Side-chain replacements in a minibinder against bacterial glutaredoxin

A surface made of loops, glycines and aromatic rings poses a mixed chemical problem: a binder has to cover nonpolar groups while leaving the polar backbone beside them with hydrogen-bond partners. An 85-residue helical minibinder faced such a site on a bacterial glutaredoxin. All structures and binding effects described here were predicted by computation, and none was measured in a laboratory.

Target sequence: MAEIEMYTKGFCGYCFAAKRLLKKKSLPFTEVPIDRDPGLREEMIQRSGRFTVPQIFINGQPIGGYTEISSLEQSGQLDILLTAE

Starting binder: SLARMIAEHLRAILAMSDSEDEKFRELLRAIRSERELRRFMRLYRRAAPRVAREMGKESEPHREMLEYMFRYSVRRIREQLRRMQ

Folding the sequences together gives this model.
């Protein structure tokens, strides 16, 4: 069973879109809101190399943001990634 | 005006623009009473379908995002108003 983590902000359109995608597929995920926690923001940057939200991790692997996970879903590759573990 | 600020806010949400936070902070500064919050709620509900139509962003995900952002905005404004008392 794949572990999905997402770093988010509360007021974030791409974060909403990414969460909506996972919820529609019934994929549980851990949300890590960074709005008021500089330590969590730094953790996101260290793990992803990126400054922006969302940042999505599957089994600890950085996937990227909404564009990346949306592309994987559109191509059918997301389901493959989640079952290859 | 509040109406113009709301229209700009809606456009930033639908564009998923980096300026979302700034537009929201402007709204927080403008709404200082329960009466102003109720006016915001009415104006948002009225403007949301118009702005969505103008931008060609009327799909179900867009409607869901606007509803989420509405509820989030109302919650944050109410929290702010409580702190002012």
């Amino acid at each position: 069973m794949a572990e999905i983590e997402m770093y988010t902000k509360g007021f974030c359109g791409y974060c909403f879109a990414a969460k909506r995608l996972l919820k529609k597929k019934s994929l549980p995920f851990t949300e890590v809101p960074i709005d008021r926690d500089p330590g969590l923001r730094e953790e996101m940057i260290q793990r992803s190399g990126r400054f922006t939200v969302p940042q999505i991790f599957i089994n600890g692997q950085p996937i990227g943001g909404y564009t990346e996970i949306s592309s994987l879903e559109q191509s059918g590759q997301l389901d493959i990634l989640l079952t290859a573990e | 005006s509040l109406a113009r600020m709301i229209a700009e806010h809606l456009r930033a949400i639908l564009a998923m623009s980096d300026s979302e936070d700034e537009k929201f902070r402007e709204l927080l500064r403008a709404i200082r009473s329960e009466r102003e919050l109720r006016r915001f709620m009415r104006l948002y509900r009225r403007a949301a379908p118009r702005v969505a139509r103008e931008m060609g962003k009327e799909s179900e995900p867009h409607r869901e995002m606007l509803e989420y952002m509405f509820r989030y905005s109302v919650r944050r404004i109410r929290e702010q108003l409580r702190r002012m008392q």

Each variant was compared with its parent, the best design up to that point. Residues belong to the binder unless marked as the target's.

With phenylalanine in place of Tyr68 and glutamine in place of Met69, predicted affinity fell. Tyr68 had hydrogen-bonded to the backbone of target Gly10 and rested against target Phe16, while Met69 had covered target Phe11 and Cys12. The variant could not be placed reliably. Losing the hydroxyl or making a nonpolar contact polar could each have contributed.

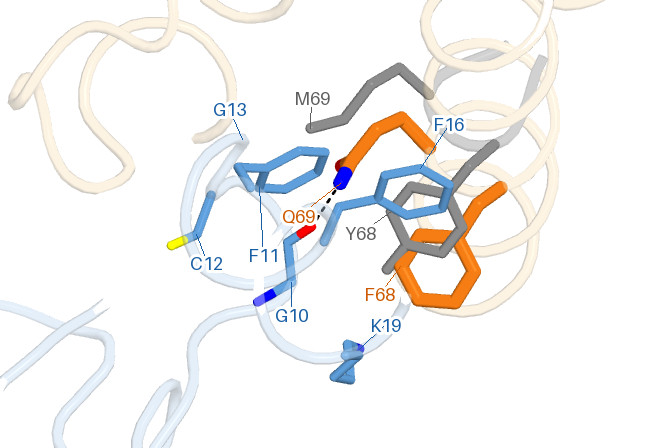
Phenylalanine in place of Tyr68 and glutamine in place of Met69 near target Gly10, Phe11 and Phe16, with old side chains gray, new ones orange and target residues blue. Here and below, any dashes link polar atoms that lie close in one sampled model; some don't hold up in repeat predictions, and the text doesn't count them.

Phenylalanine in place of Met69 and asparagine in place of Tyr72 left predicted binding about the same, and the parent was kept. Phe69 retained the methionine's contacts and added target Gly13. Asn72 stayed against target Phe11 and hydrogen-bonded to the backbone of target Gly10, while Tyr68 switched its bond to target Lys19. Gains and losses may have cancelled.

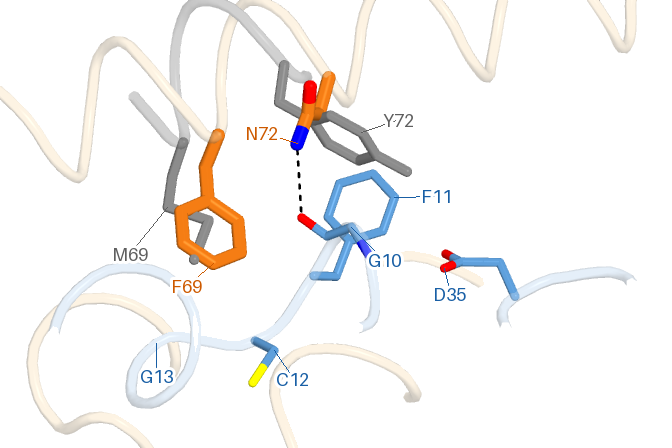
Phenylalanine in place of Met69 and asparagine in place of Tyr72, beside target Gly10 through Gly13.

Asparagine in place of Ile13 and phenylalanine in place of Glu64 were predicted to weaken binding. Ile13 had touched target Phe11, and Glu64 had lain against target Phe16 while forming a salt bridge with target Arg20. Phenylalanine cannot pair charges in this way, but no dependable structure emerged to show what mattered.

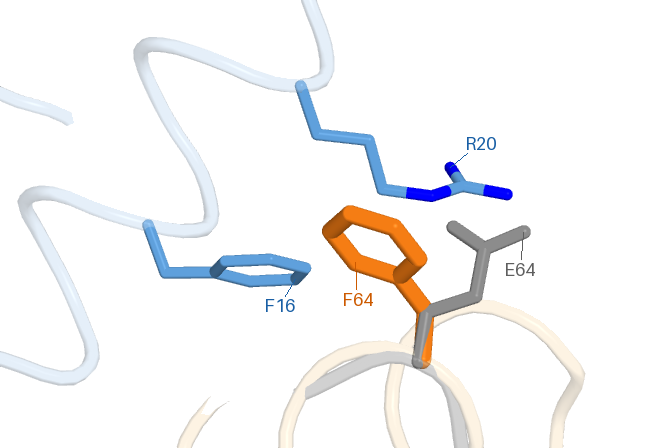
Phenylalanine in place of Glu64, overlaid on the parent's pose near target Phe16 and Arg20.

With threonine in place of His9 and isoleucine in place of Met65, the modelled interface improved greatly, and this variant became the parent. His9 had leaned on target Phe11, which Thr9 only grazed. Met65 had contacted target Gly13 and Phe16, whereas Ile65, in the fourth helix, met target Gly13, Tyr14 and Ala17. The binder shifted, and His62 and the Leu14 backbone gained hydrogen bonds to target Tyr14, while Glu20 lost its bond to the backbone of target Gly13. A compact, branched side chain may suit a helical surface of glycine and alanine, although neither replacement was tested alone.

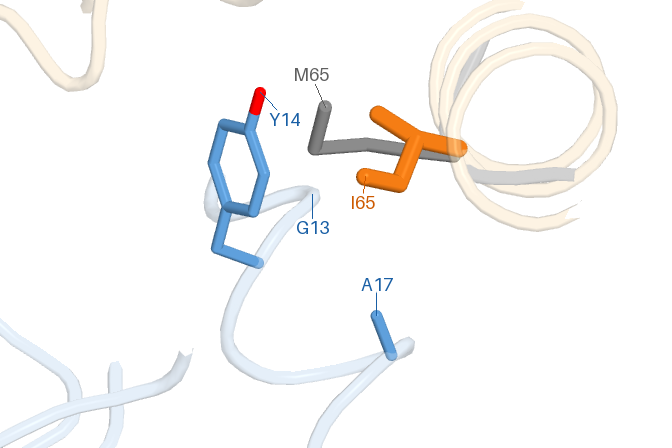
Isoleucine in place of Met65 at target Gly13, Tyr14 and Ala17, with the earlier binder overlaid on the variant's pose.

The variant with phenylalanine in place of Glu20 and tyrosine in place of Met69 was expected to be a much weaker binder. Both original residues had touched target Phe11, and Met69 had also reached target Cys12 and Gly13. No convincing bound arrangement was found, perhaps because two added rings crowded this loop.

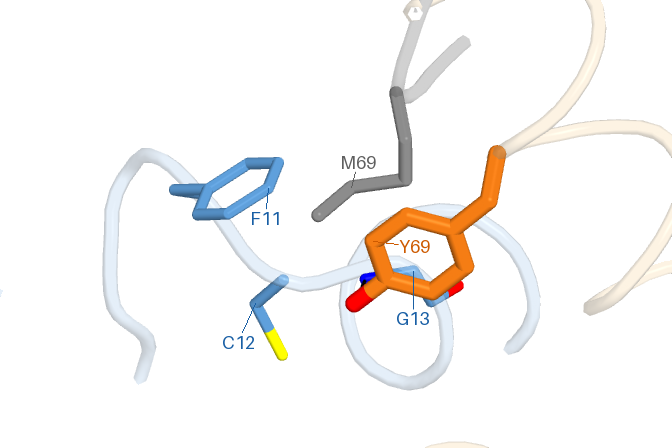
Tyrosine in place of Met69, beside target Phe11, Cys12 and Gly13.

Given methionine in place of Leu14 and glutamine in place of Ile65, predicted affinity fell sharply, and the binder's position became uncertain. Leu14 had bonded to target Tyr14 through its backbone, which methionine shares. A polar amide may have been a poor match for Ile65's nonpolar contacts with the target helix, though its effect was not isolated.

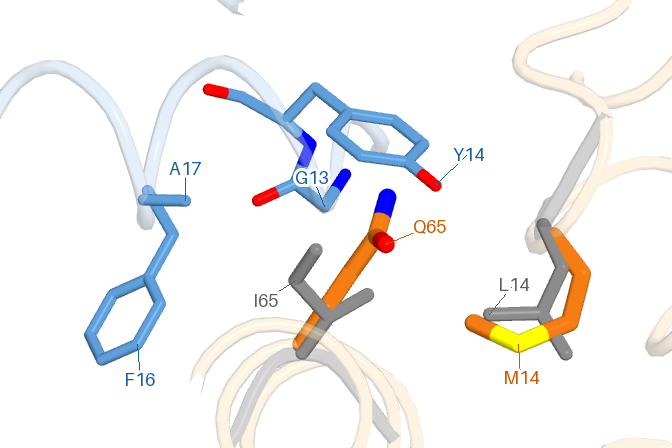
Methionine in place of Leu14 and glutamine in place of Ile65, overlaid on the parent's pose near target Gly13, Tyr14 and Ala17.

With histidine in place of Glu20 and tryptophan in place of Phe24, both in the second helix, the modelled interface deteriorated. Position 20 exchanged packing against target Phe11 for a hydrogen bond to its backbone, and Trp24 touched that residue as Phe24 had. Pro61 also gained contact with target Tyr66. These contacts did not explain the decline.

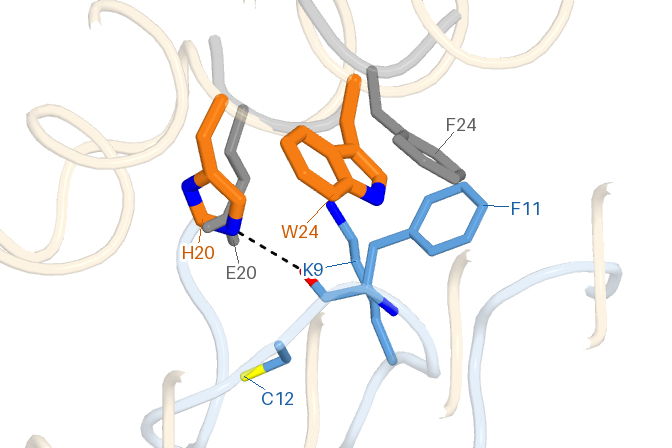
Histidine in place of Glu20 and tryptophan in place of Phe24, around target Phe11.

Leucine in place of both Ile65 and Tyr68 was predicted to weaken binding greatly, and gave no trustworthy model of the complex. Leu68 lacked the ring and hydroxyl that had engaged target Phe16 and Gly10. Leu65 remained nonpolar, but its different branching may have fitted the target helix less well.

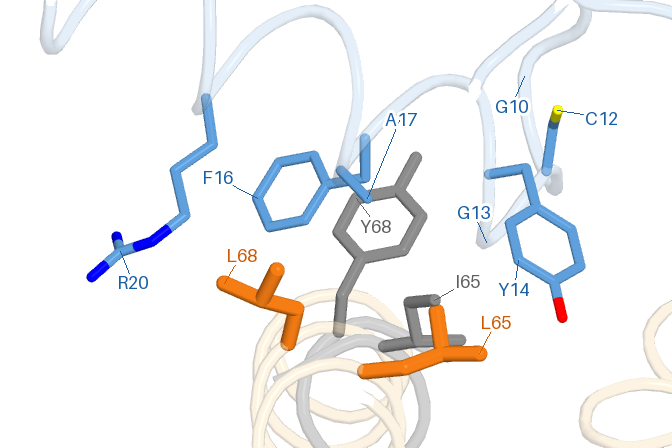
Leucine in place of Ile65 and Tyr68, near target Gly10, Tyr14, Phe16 and Ala17.

Tryptophan in place of Phe24 and isoleucine in place of Met69 lowered predicted affinity. Both positions still touched target Phe11, but Ile69 missed target Cys12 and Gly13, possibly because it lacks methionine's reach. A new salt bridge between Asp18 and target Lys9 apparently did not compensate. Trp24 could also have contributed, having now appeared in two variants predicted to be weaker.

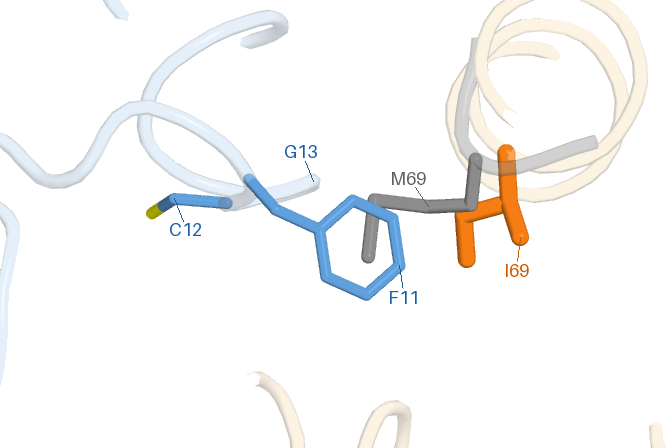
Isoleucine in place of Met69, beside target Phe11, Cys12 and Gly13.

With phenylalanine in place of Ile13 and alanine in place of Leu14, the modelled interface deteriorated severely. Position 13 moved from target Phe11 to target Gly13. Ala14 lost the backbone hydrogen bond to target Tyr14, and His62 no longer packed against that ring. Since alanine has the same backbone as leucine, the pair may have altered how the first helix sat.

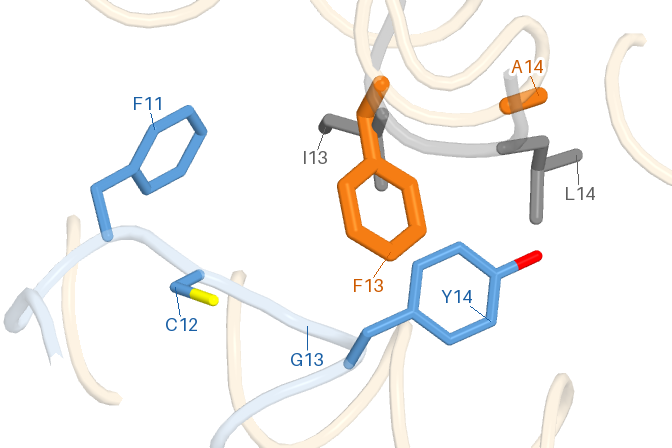
Phenylalanine in place of Ile13 and alanine in place of Leu14, near target Phe11, Gly13 and Tyr14.

Phenylalanine in place of Thr9 and asparagine in place of Ile65 produced what was expected to be a far weaker binder. Thr9 had only skimmed target Phe11, whereas Ile65 had been seated on the target helix. The variant's placement was unresolved, but the result echoed the one with glutamine and suggested that polar amides suit position 65 poorly.

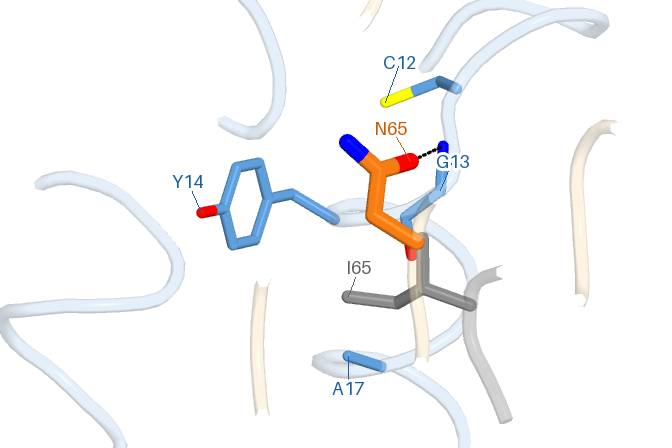
Asparagine in place of Ile65, near target Gly13, Tyr14 and Ala17.

Glycine in place of both Met16 and Glu20 was predicted to strengthen binding, and both replacements were carried forward. Met16, in a loop, had rested on target Tyr14 and Tyr66, and Glu20 on target Phe11. Gly16 merely brushed target Tyr14 and Thr52, and Gly20 scarcely reached target Phe11. The reduced contact did not explain the gain, though glycine may have eased local strain.

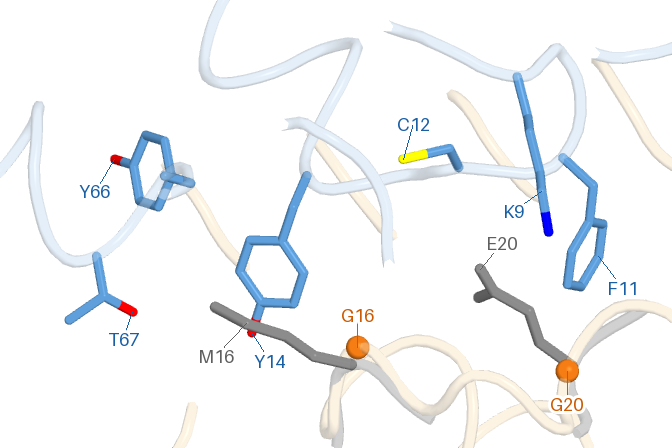
Glycine in place of Met16 and Glu20, near target Phe11, Tyr14 and Tyr66.

With tyrosine in place of Asp21 and isoleucine in place of Tyr72, predicted affinity fell steeply. Tyr21 gave up the aspartate's salt bridge with target Lys9, instead touching target Phe11 and Cys12 and hydrogen-bonding to the backbone of target Gly13. Ile72 kept contact with target Phe11 but lost target Gly10. The charge pair may have been worth more than the added packing.

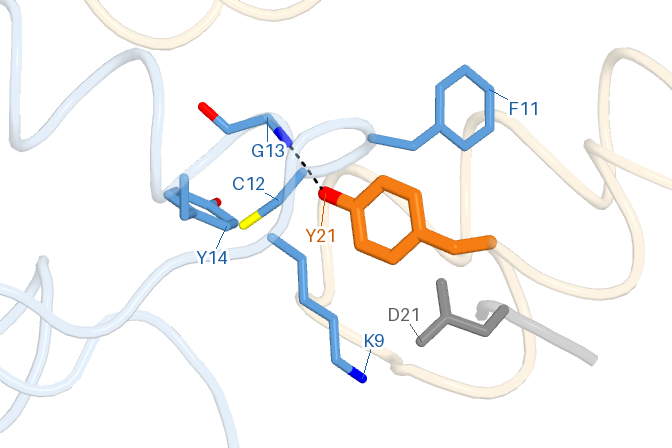
Tyrosine in place of Asp21, near target Lys9, Phe11 and Gly13.

With leucine in place of Gly20 and glutamate in place of Tyr72, predicted affinity rose, making this variant the parent. Leu20 settled against target Phe11, which glycine had hardly reached. Glu72 lost the tyrosine's contact with target Gly10 but stayed on target Phe11, where Arg76 joined it as Thr9 and Ile13 withdrew. Nonpolar cover from leucine plausibly suited the ring, but either replacement could have supplied the gain.

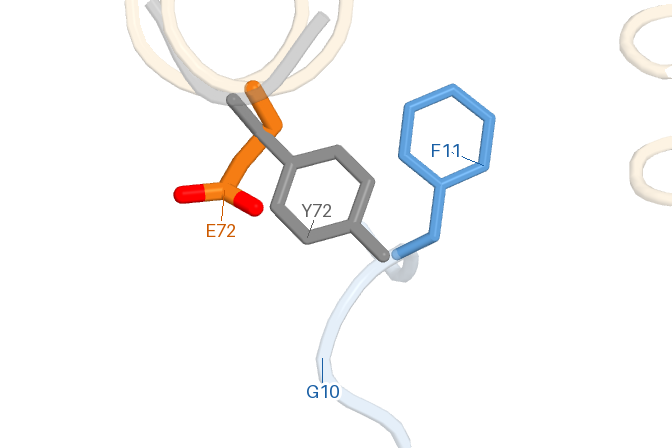
Glutamate in place of Tyr72, beside target Gly10 and Phe11.

Glutamate in place of Asp21 and histidine in place of Gln80 left predicted affinity essentially unchanged, and neither was retained. Glu21 preserved the salt bridge with target Lys9, although it lay near the like charge of target Asp35. Neither residue at position 80 made a steady contact with the target.

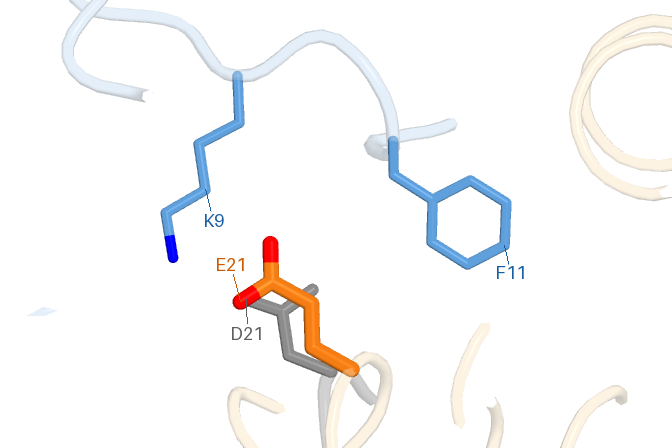
Glutamate in place of Asp21, near target Lys9 and Phe11.

Leucine in place of Ile13 and lysine in place of Arg76 were predicted to weaken binding greatly. Position 13 remained at the fringe of target Tyr14, and Lys76 still touched target Phe11. Elsewhere, Glu64 gained a salt bridge with target Lys24, but Tyr68 lost its bond to target Gly10, and Met69 left target Cys12 and Gly13. These indirect losses may explain the cost of two conservative replacements.

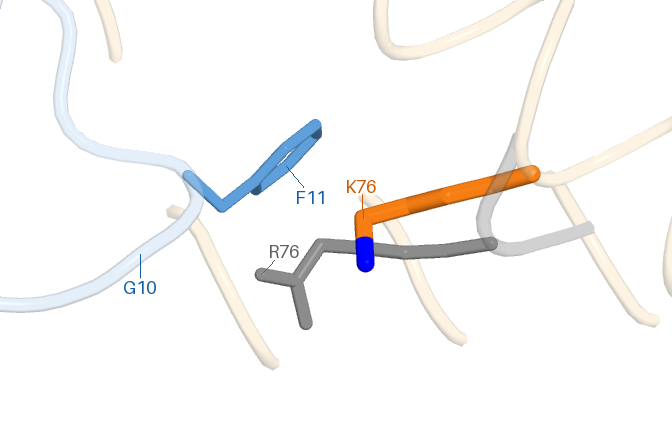
Lysine in place of Arg76, near target Gly10 and Phe11.

The best design overall carried threonine in place of His9, glycine in place of Met16, leucine in place of Glu20, isoleucine in place of Met65 and glutamate in place of Tyr72. It was expected to be a far stronger binder than the start, and its interface was modelled with confidence.

Final binder: SLARMIAETLRAILAGSDSLDEKFRELLRAIRSERELRRFMRLYRRAAPRVAREMGKESEPHREILEYMFRESVRRIREQLRRMQ

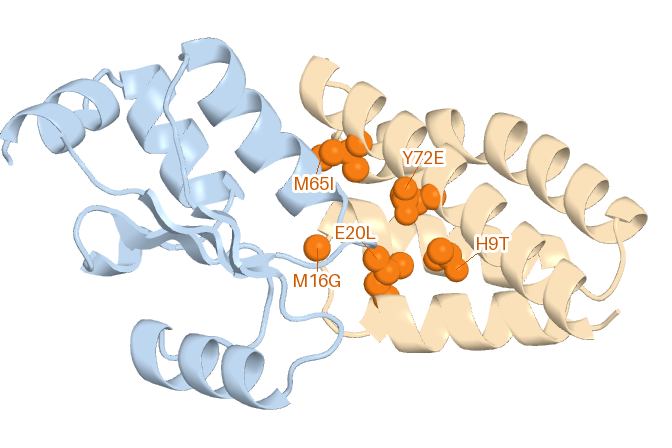
The final complex, with the target pale blue, the binder pale orange and side chains that differ from the start as orange spheres.

The predictions favored a binder whose fourth helix lay across the target's loop and adjoining helix. That meant branched, nonpolar Ile65 against target Gly13, Tyr14 and Ala17, and Tyr68 with its ring on target Phe16 and its hydroxyl at the backbone of target Gly10. Position 69 appeared to need a nonpolar side chain long enough to span target Phe11 through Gly13. Leu20, Phe24, Glu72 and Arg76 surrounded target Phe11, while His62 and the Leu14 backbone held target Tyr14. Acidic residues at 21 and 64 paired with target Lys9 and Arg20, respectively.

The predictions disfavored variants with amides or leucine at 65, tryptophan at 24, or glutamine, tyrosine or isoleucine at 69, as well as those that replaced Ile13, Leu14 or Tyr68 or removed either salt bridge. Because replacements always came in pairs, each of these preferences remained an inference.